A helical binder that lies across β-strands faces a chemical problem: it must cover exposed nonpolar side chains without stranding the polar groups scattered among them. Here the strands, and the loops that border them, belong to a CHRD domain-containing protein from Pithoviruses, and the binder is a 69-residue minibinder that presents two helices to them. Every structure and outcome below is a computed prediction, and none comes from an assay.

Target sequence: MGTVTSMQPGADPDPSPTTPAGIMSLILNGDDLYWQISFYDLSSDAISVTLNRHGDPVFDLGSNSNQPTLPIKSPIIGGGNLSQRLIDKLLGGKLTLNIGTTLAPKGELVTVICRGDVFKLDKRKCERSCKRRHRHHSE

Starting binder sequence: QEEEEEEAERREMLRFLRMMKRDVEEEMAKEAANPSRDPRRRRKFLRALKKMLENIEREIREVKEELAA

A model of the two together, with the target as the first chain:
């Protein structure tokens, strides 16, 4: 399971009265990415939730979610098909998750998605078949 | 002081995780009851939601264990 938490450039880490926060949960099954993005205490209405590369949106999570209309309410839960090139970038740590708001449209919350943040269903099946590692090496 | 701040962060995380669990459960119920959803897409989505729920429940247990330690 992952977390969506970020600070804007120059933002005080302890601003009062609110500190925006978010958590992401990402499941990859083949070419299908599924997500839950939960957030609270944003400075203004959420208007976009996207995967970004070099600051540019490359996939829209909000419009492919359970609430494709504005303003976006937490949580967004959805699923979509990704190209292999986008999957490679996702698993390679080259994409960010951005939550854009009225006051910070380029991203009030921005976090790099690391490989460990993506739960792969295929990996779970392989891990189950690899349980024997204790027997064939330590026994 | 530092220990108290870490404990407060874990309690906040626990609160947030419990909210996430409720939200996934609600979405699962809505998807299961959606008459216009393609059955294959519904099955795939429900499977992913169930895995998300399992992951959230595991995180809740882990945070609770950290708070008890």
């Amino acid at each position: 399971m992952g977390t969506v938490t970020s600070m804007q450039p120059g933002a005080d880490p302890d601003p009062s009265p609110t500190t925006p926060a978010g958590i992401m949960s990402l499941i990859l099954n083949g070419d299908d990415l599924y997500w839950q993005i939960s957030f609270y205490d944003l400075s203004s209405d959420a208007i976009s939730v996207t995967l970004n590369r070099h600051g540019d949106p490359v996939f829209d999570l909000g419009s492919n979610s359970n609430q494709p209309t504005l303003p976006i309410k937490s949580p967004i839960i959805g699923g979509g098909n990704l190209s292999q090139r986008l999957i490679d970038k996702l698993l390679g740590g080259k994409l960010t998750l951005n939550i854009g708001t009225t006051l910070a449209p380029k991203g009030e919350l921005v976090t790099v998605i690391c490989r460990g943040d993506v739960f792969k269903l295929d990996k779970r099946k392989c891990e189950r078949s690899c349980k024997r590692r204790h027997r064939h090496h330590s026994e | 002081q530092e220990e108290e701040e870490e404990e407060a962060e874990r309690r906040e995380m626990l609160r947030f995780l419990r909210m996430m669990k409720r939200d996934v459960e609600e979405e699962m119920a809505k998807e299961a009851a959606n008459p216009s959803r393609d059955p294959r897409r519904r099955r795939k989505f429900l499977r992913a939601l169930k895995k998300m729920l399992e992951n959230i429940e595991r995180e809740i247990r882990e945070v609770k264990e950290e708070l008890a330690a």

All replacements are in the binder. Each mutant is made from, and compared with, the working design, meaning the best one so far.

## Mutant 1: position 52

Carrying M52->I, the binder is probably far weaker than the working design. M52, in helix 2, rests against target I27, Y34 and W35, whereas the mutant cannot be placed reliably on the target. Isoleucine is also nonpolar, but its β-branch may be hard to accommodate in this particular sequence. The replacement is dropped.

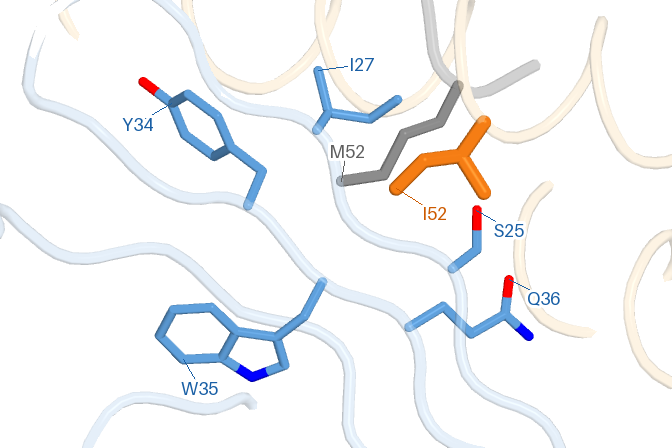
M52->I beside target I27, Y34 and W35, with the old side chain in gray, the new one in orange and target residues in blue. In every panel, a dashed line is a polar contact in that particular model; the text follows the consensus of the predictions, so the two can differ.

## Mutant 2: position 24

Following V24->N, the modelled complex shows improved binding. V24, in helix 1, only grazes target Q36 and I77, while N24 forms a hydrogen bond with Q36. Binder F16 also gains contact with target A21. An amide that can pair with the glutamine plausibly does more here than a loosely packed valine. This mutant becomes the working design.

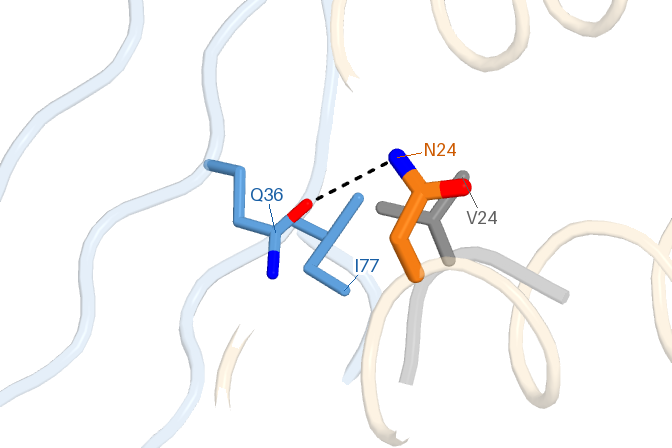
V24->N with target Q36 and I77.

## Mutant 3: positions 9, 24 and 27

The combination of E9->W, N24->W and E27->F is likely a large setback. Before these helix 1 replacements, E9 touches target R135, N24 bonds to target Q36, and E27 bonds to target N66 while leaning on I77. Afterwards, no dependable binding mode emerges. Three bulky aromatics may crowd the surface and remove polar partners, but their effects cannot be separated. None is kept.

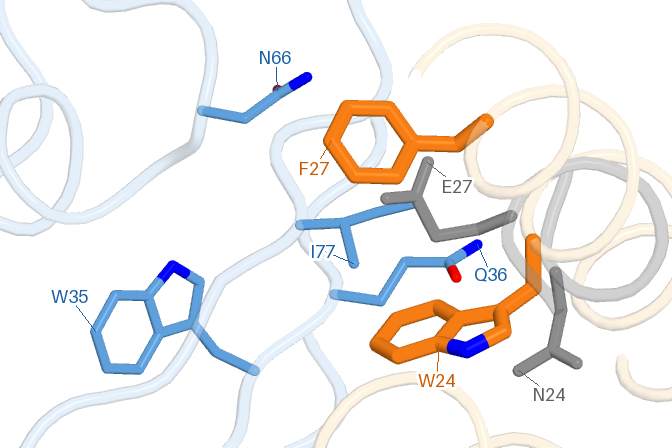
N24->W and E27->F with target W35, Q36, N66 and I77.

## Mutant 4: positions 17, 27 and 48

Computed evaluation of L17->F, E27->W and A48->S together places the mutant far below the working design. L17 in helix 1 originally contacts target V4, E27 meets target N66 and I77, and A48 in helix 2 sits against target I27 and Y34. The mutant's position on the target is uncertain. Added bulk at 17 or 27, or a hydroxyl against the nonpolar patch at 48, could each be responsible. All three are discarded.

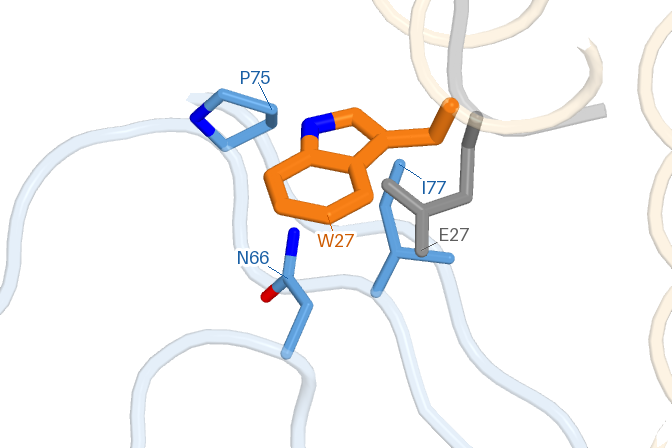
E27->W with target N66, P75 and I77.

## Mutant 5: positions 47, 51 and 52

Carrying R47->A, K51->Q and M52->I, all in helix 2, the binder is predicted to be stronger than the working design. R47 only brushes target N29 and L121, and A47 makes no lasting contact. Q51 covers the same target residues as the lysine: I27, F119 and L121. I52 keeps target I27 and W35, gives up Y34 and adds S25 and Q36, while binder M20 gains target S38.

Removing two positive charges near a nonpolar patch may help, but no single replacement can be credited. M52->I fared badly in mutant 1, so its effect appears to depend on context, which now includes N24, A47 and Q51. All three replacements enter the working design.

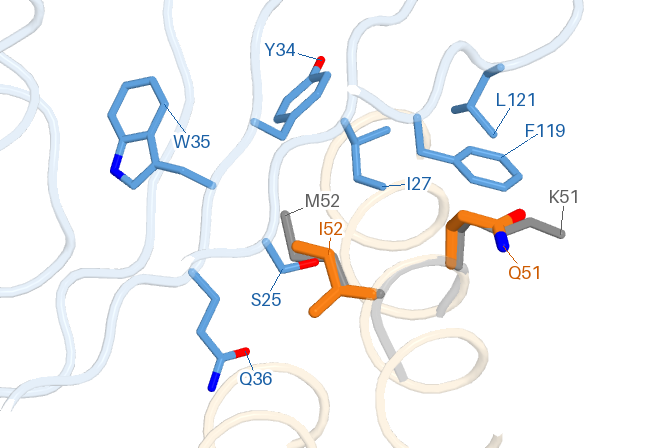
M52->I and K51->Q with target S25, I27, W35, Q36, F119 and L121.

## Mutant 6: position 12

Following E12->V, predicted binding is essentially unchanged. Although E12 in helix 1 bonds to target Y40 in the starting design, it has no persistent partner by this stage, and neither does valine. Elsewhere, binder N55 gains a hydrogen bond to target T3, and binder M20 loses target S38. A side chain that lies off the interface presumably has little to contribute. E12 stays.

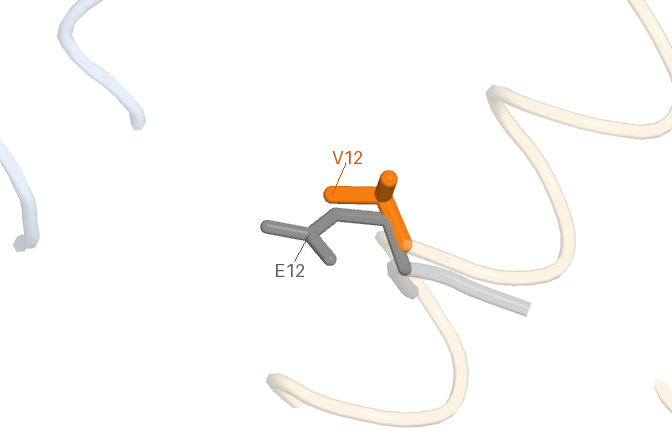
E12->V, with no target residue near enough to be drawn.

## Mutant 7: positions 23, 27 and 48

Together, D23->T, E27->N and A48->W are likely a severe setback. In the working design, D23 in helix 1 lies against target P75, E27 engages target N66 and I77, and A48 nestles against target I27 and Y34. The mutant yields no trustworthy docked structure. Tryptophan may not fit where a methyl group already reaches the target. However, E27 is also replaced in mutants 3 and 4, so the cause remains open. The working design stands.

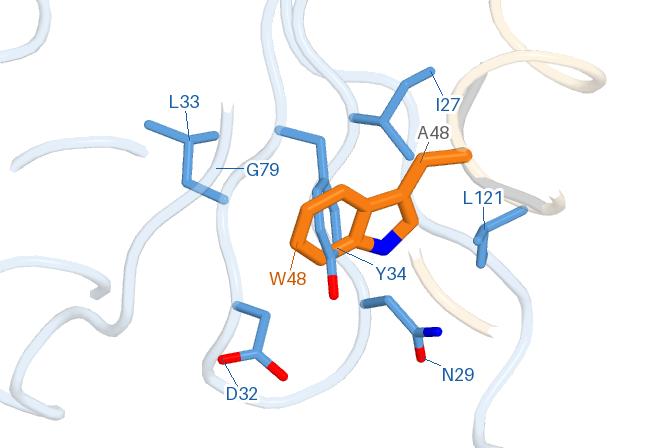
A48->W, with the mutant laid onto the earlier design's pose, beside target I27, D32, Y34 and L121.

## Mutant 8: position 45

The prediction for F45->N places it below the working design. F45, in helix 2, spreads its ring over target Y34, I77 and G78, whereas asparagine retains only a faint contact with Y34. New contacts appear from binder F16 to target S38, along with hydrogen bonds from binder R41 to target Y34 and binder N55 to target T3. These apparently do not repay the lost nonpolar coverage. F45 is retained.

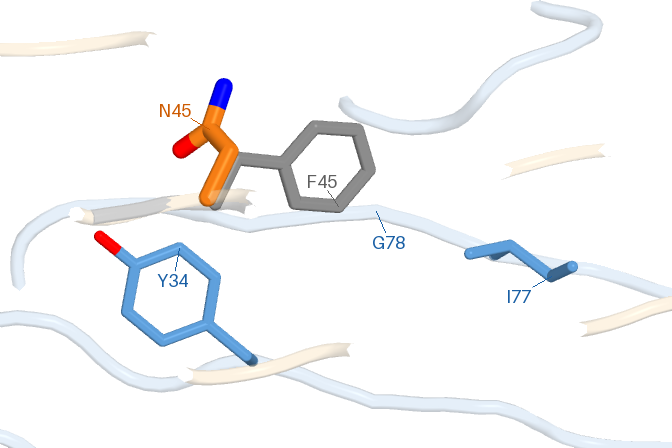
F45->N with target Y34, I77 and G78.

## Mutant 9: position 16

Carrying F16->R, the binder is probably stronger than the working design. F16, in helix 1, contacts target A21, I23 and Y40. Arginine gives up the first two, still lies against Y40 and forms a salt bridge with target D41 in the adjoining loop. Its long side chain seems suited to this boundary between an aromatic ring and an acid. R16 joins the working design.

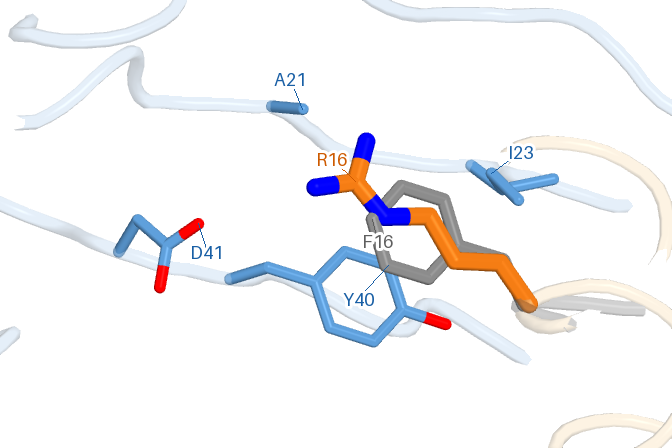
F16->R with target A21, I23, Y40 and D41.

## Mutant 10: position 51

Following Q51->H, the complex is expected to bind about as well as before. Glutamine reaches target I27, F119 and L121, but histidine holds only I27. Binder M20 gains target M24, and binder A48 loses target I27. The tolerance suggests that contact with the two loop residues is not decisive. Q51 remains.

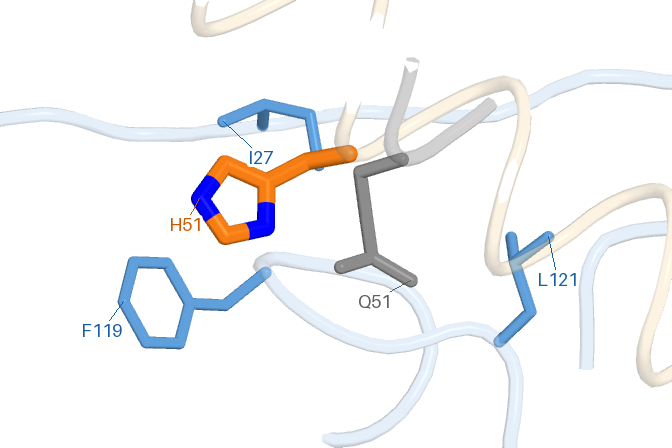
Q51->H with target I27, F119 and L121.

## Mutant 11: positions 23, 44 and 56

The set D23->E, K44->Y and I56->Y is likely a setback. Position 23 trades contact with target P75 for a hydrogen bond to target S38. In helix 2, the salt bridge from K44 to target D32 gives way to a tyrosine that hydrogen bonds to D32 and contacts target Y34, G79 and G80. I56 scarcely reaches target V4 and Q36, whereas Y56 contacts both, adds target S25 and bonds to Q36.

The binder also shifts on the target. R16 loses target Y40 and D41, instead bonding to S6 and touching I23. Binder M13 loses target I23, and binder E27 gains target P75. The local gains may thus come at the cost of a better overall fit, although no single replacement can be blamed. None is carried forward.

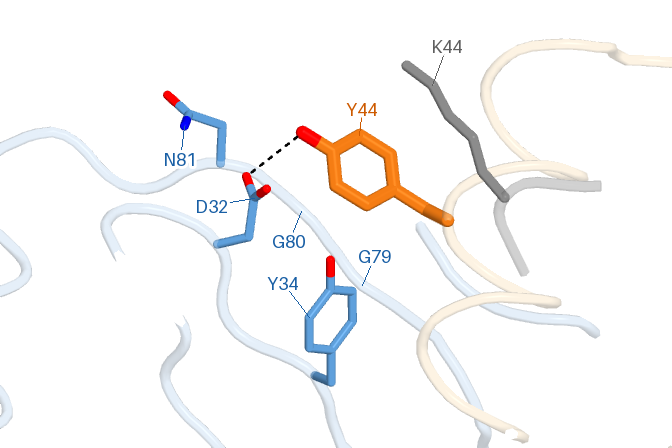
K44->Y, with the old binder laid onto the new pose, beside target D32, Y34, G79 and G80.

## Mutant 12: position 16

In the computed comparison, R16->L falls below the working design. Leucine keeps target Y40 and adds I23, but cannot form the salt bridge with D41. Binder M13 also loses target I23, and binder E59 loses target V4. Since both leucine and phenylalanine trail arginine, the charge pair probably matters more here than extra nonpolar contact. R16 is kept.

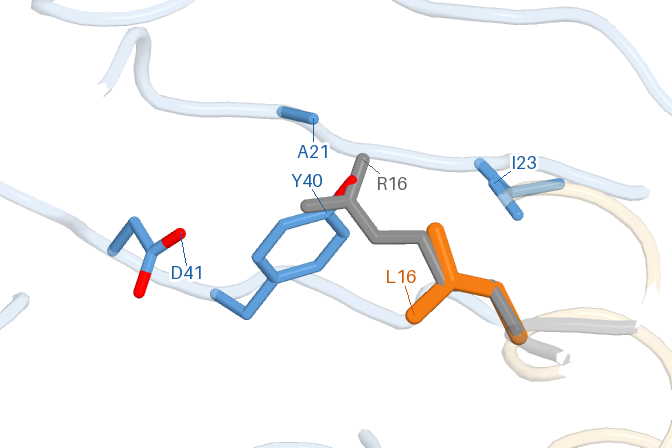
R16->L with target A21, I23, Y40 and D41.

## Mutant 13: position 17

Carrying L17->M, the binder probably holds the target about as well as the working design does. L17 now makes only glancing contact with target V4 and I23, and the more flexible methionine settles against I23. That closer contact brings no evident benefit, so L17 stays.

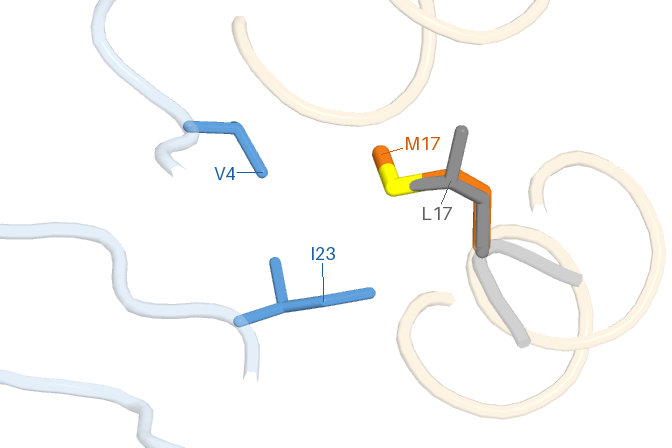
L17->M with target V4 and I23.

## Mutant 14: position 52

Following I52->K, predicted binding is severely impaired. I52 sits among the target strand residues S25, I27, W35 and Q36, and with lysine no credible arrangement of the complex is found. None of these neighbours is acidic, so burying a positive charge among them is likely to be costly. I52 is retained.

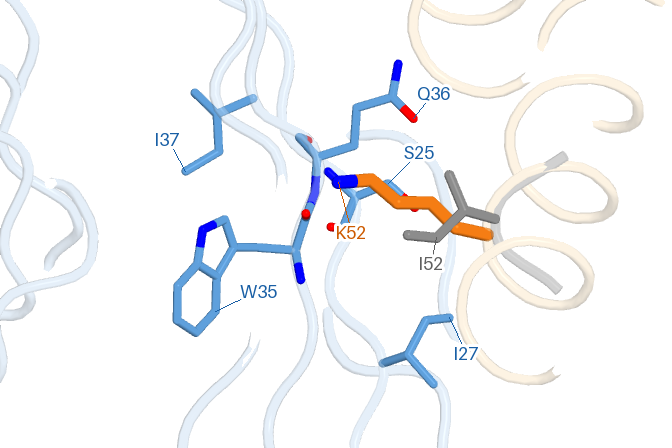
I52->K, with the mutant laid onto the earlier design's pose, beside target S25, I27, W35 and Q36.

## Mutant 15: position 59

E59->L is likely a wash. Glutamate and leucine at this helix 2 position both contact target V4, a loop residue near the N-terminus. This peripheral contact seems indifferent to whether the side chain ends in a carboxylate or in methyl groups. E59 is left in place.

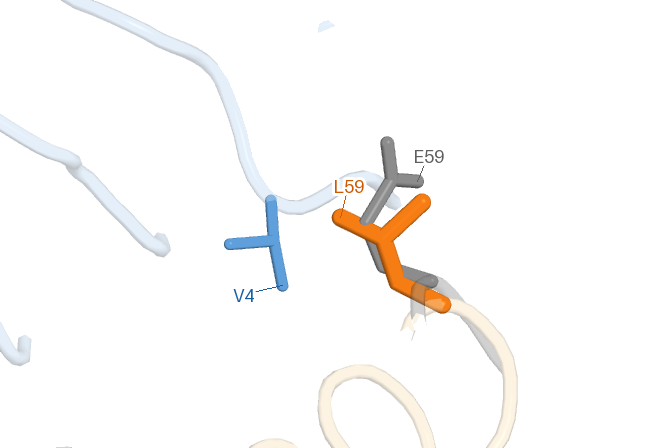
E59->L with target V4.

## Mutant 16: position 52

Modelling of I52->V against the target places it level with the working design. Valine preserves the contacts with target S25, I27 and Q36 and loses only W35. In this context, a slightly smaller branched nonpolar side chain appears sufficient. The working design keeps I52.

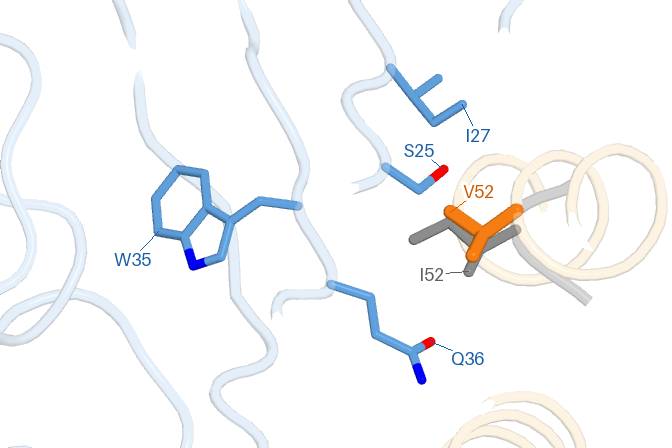
I52->V with target S25, I27, W35 and Q36.

## What the predictions favor

The best design overall is mutant 9, which carries F16->R, V24->N, R47->A, K51->Q and M52->I. Its interface is modelled with confidence, and it is predicted to bind far better than the starting design.

Final binder sequence: QEEEEEEAERREMLRRLRMMKRDNEEEMAKEAANPSRDPRRRRKFLAALKQILENIEREIREVKEELAA

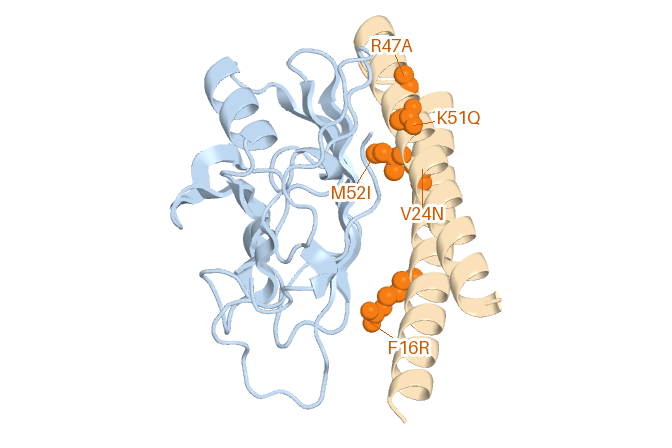
The whole final complex, with the target in pale blue, the binder in pale orange and side chains that differ from the start as orange spheres.

The predictions favor nonpolar coverage of the target's strands, supported by well-placed polar partners. On helix 1, they favor arginine at 16 for target Y40 and D41, and asparagine at 24 for target Q36. Between these, binder M20 contacts target I23 and Q36 and makes a backbone hydrogen bond with the latter, while binder M13 also covers I23. On helix 2, they favor phenylalanine at 45 over target Y34, I77 and G78, and isoleucine or valine at 52 against target S25, I27 and Q36, at least alongside N24, A47 and Q51.

Binder E27 on target I77, K44 paired with target D32, and A48 against target I27 and Y34 are prudent to keep, though each is changed only in combinations. Positions 12, 17, 51 and 59 tolerate the single replacements tried, without predicted gain. The predictions argue against lysine at 52, a small polar residue at 45, a purely nonpolar residue at 16, and adding several bulky aromatics at once.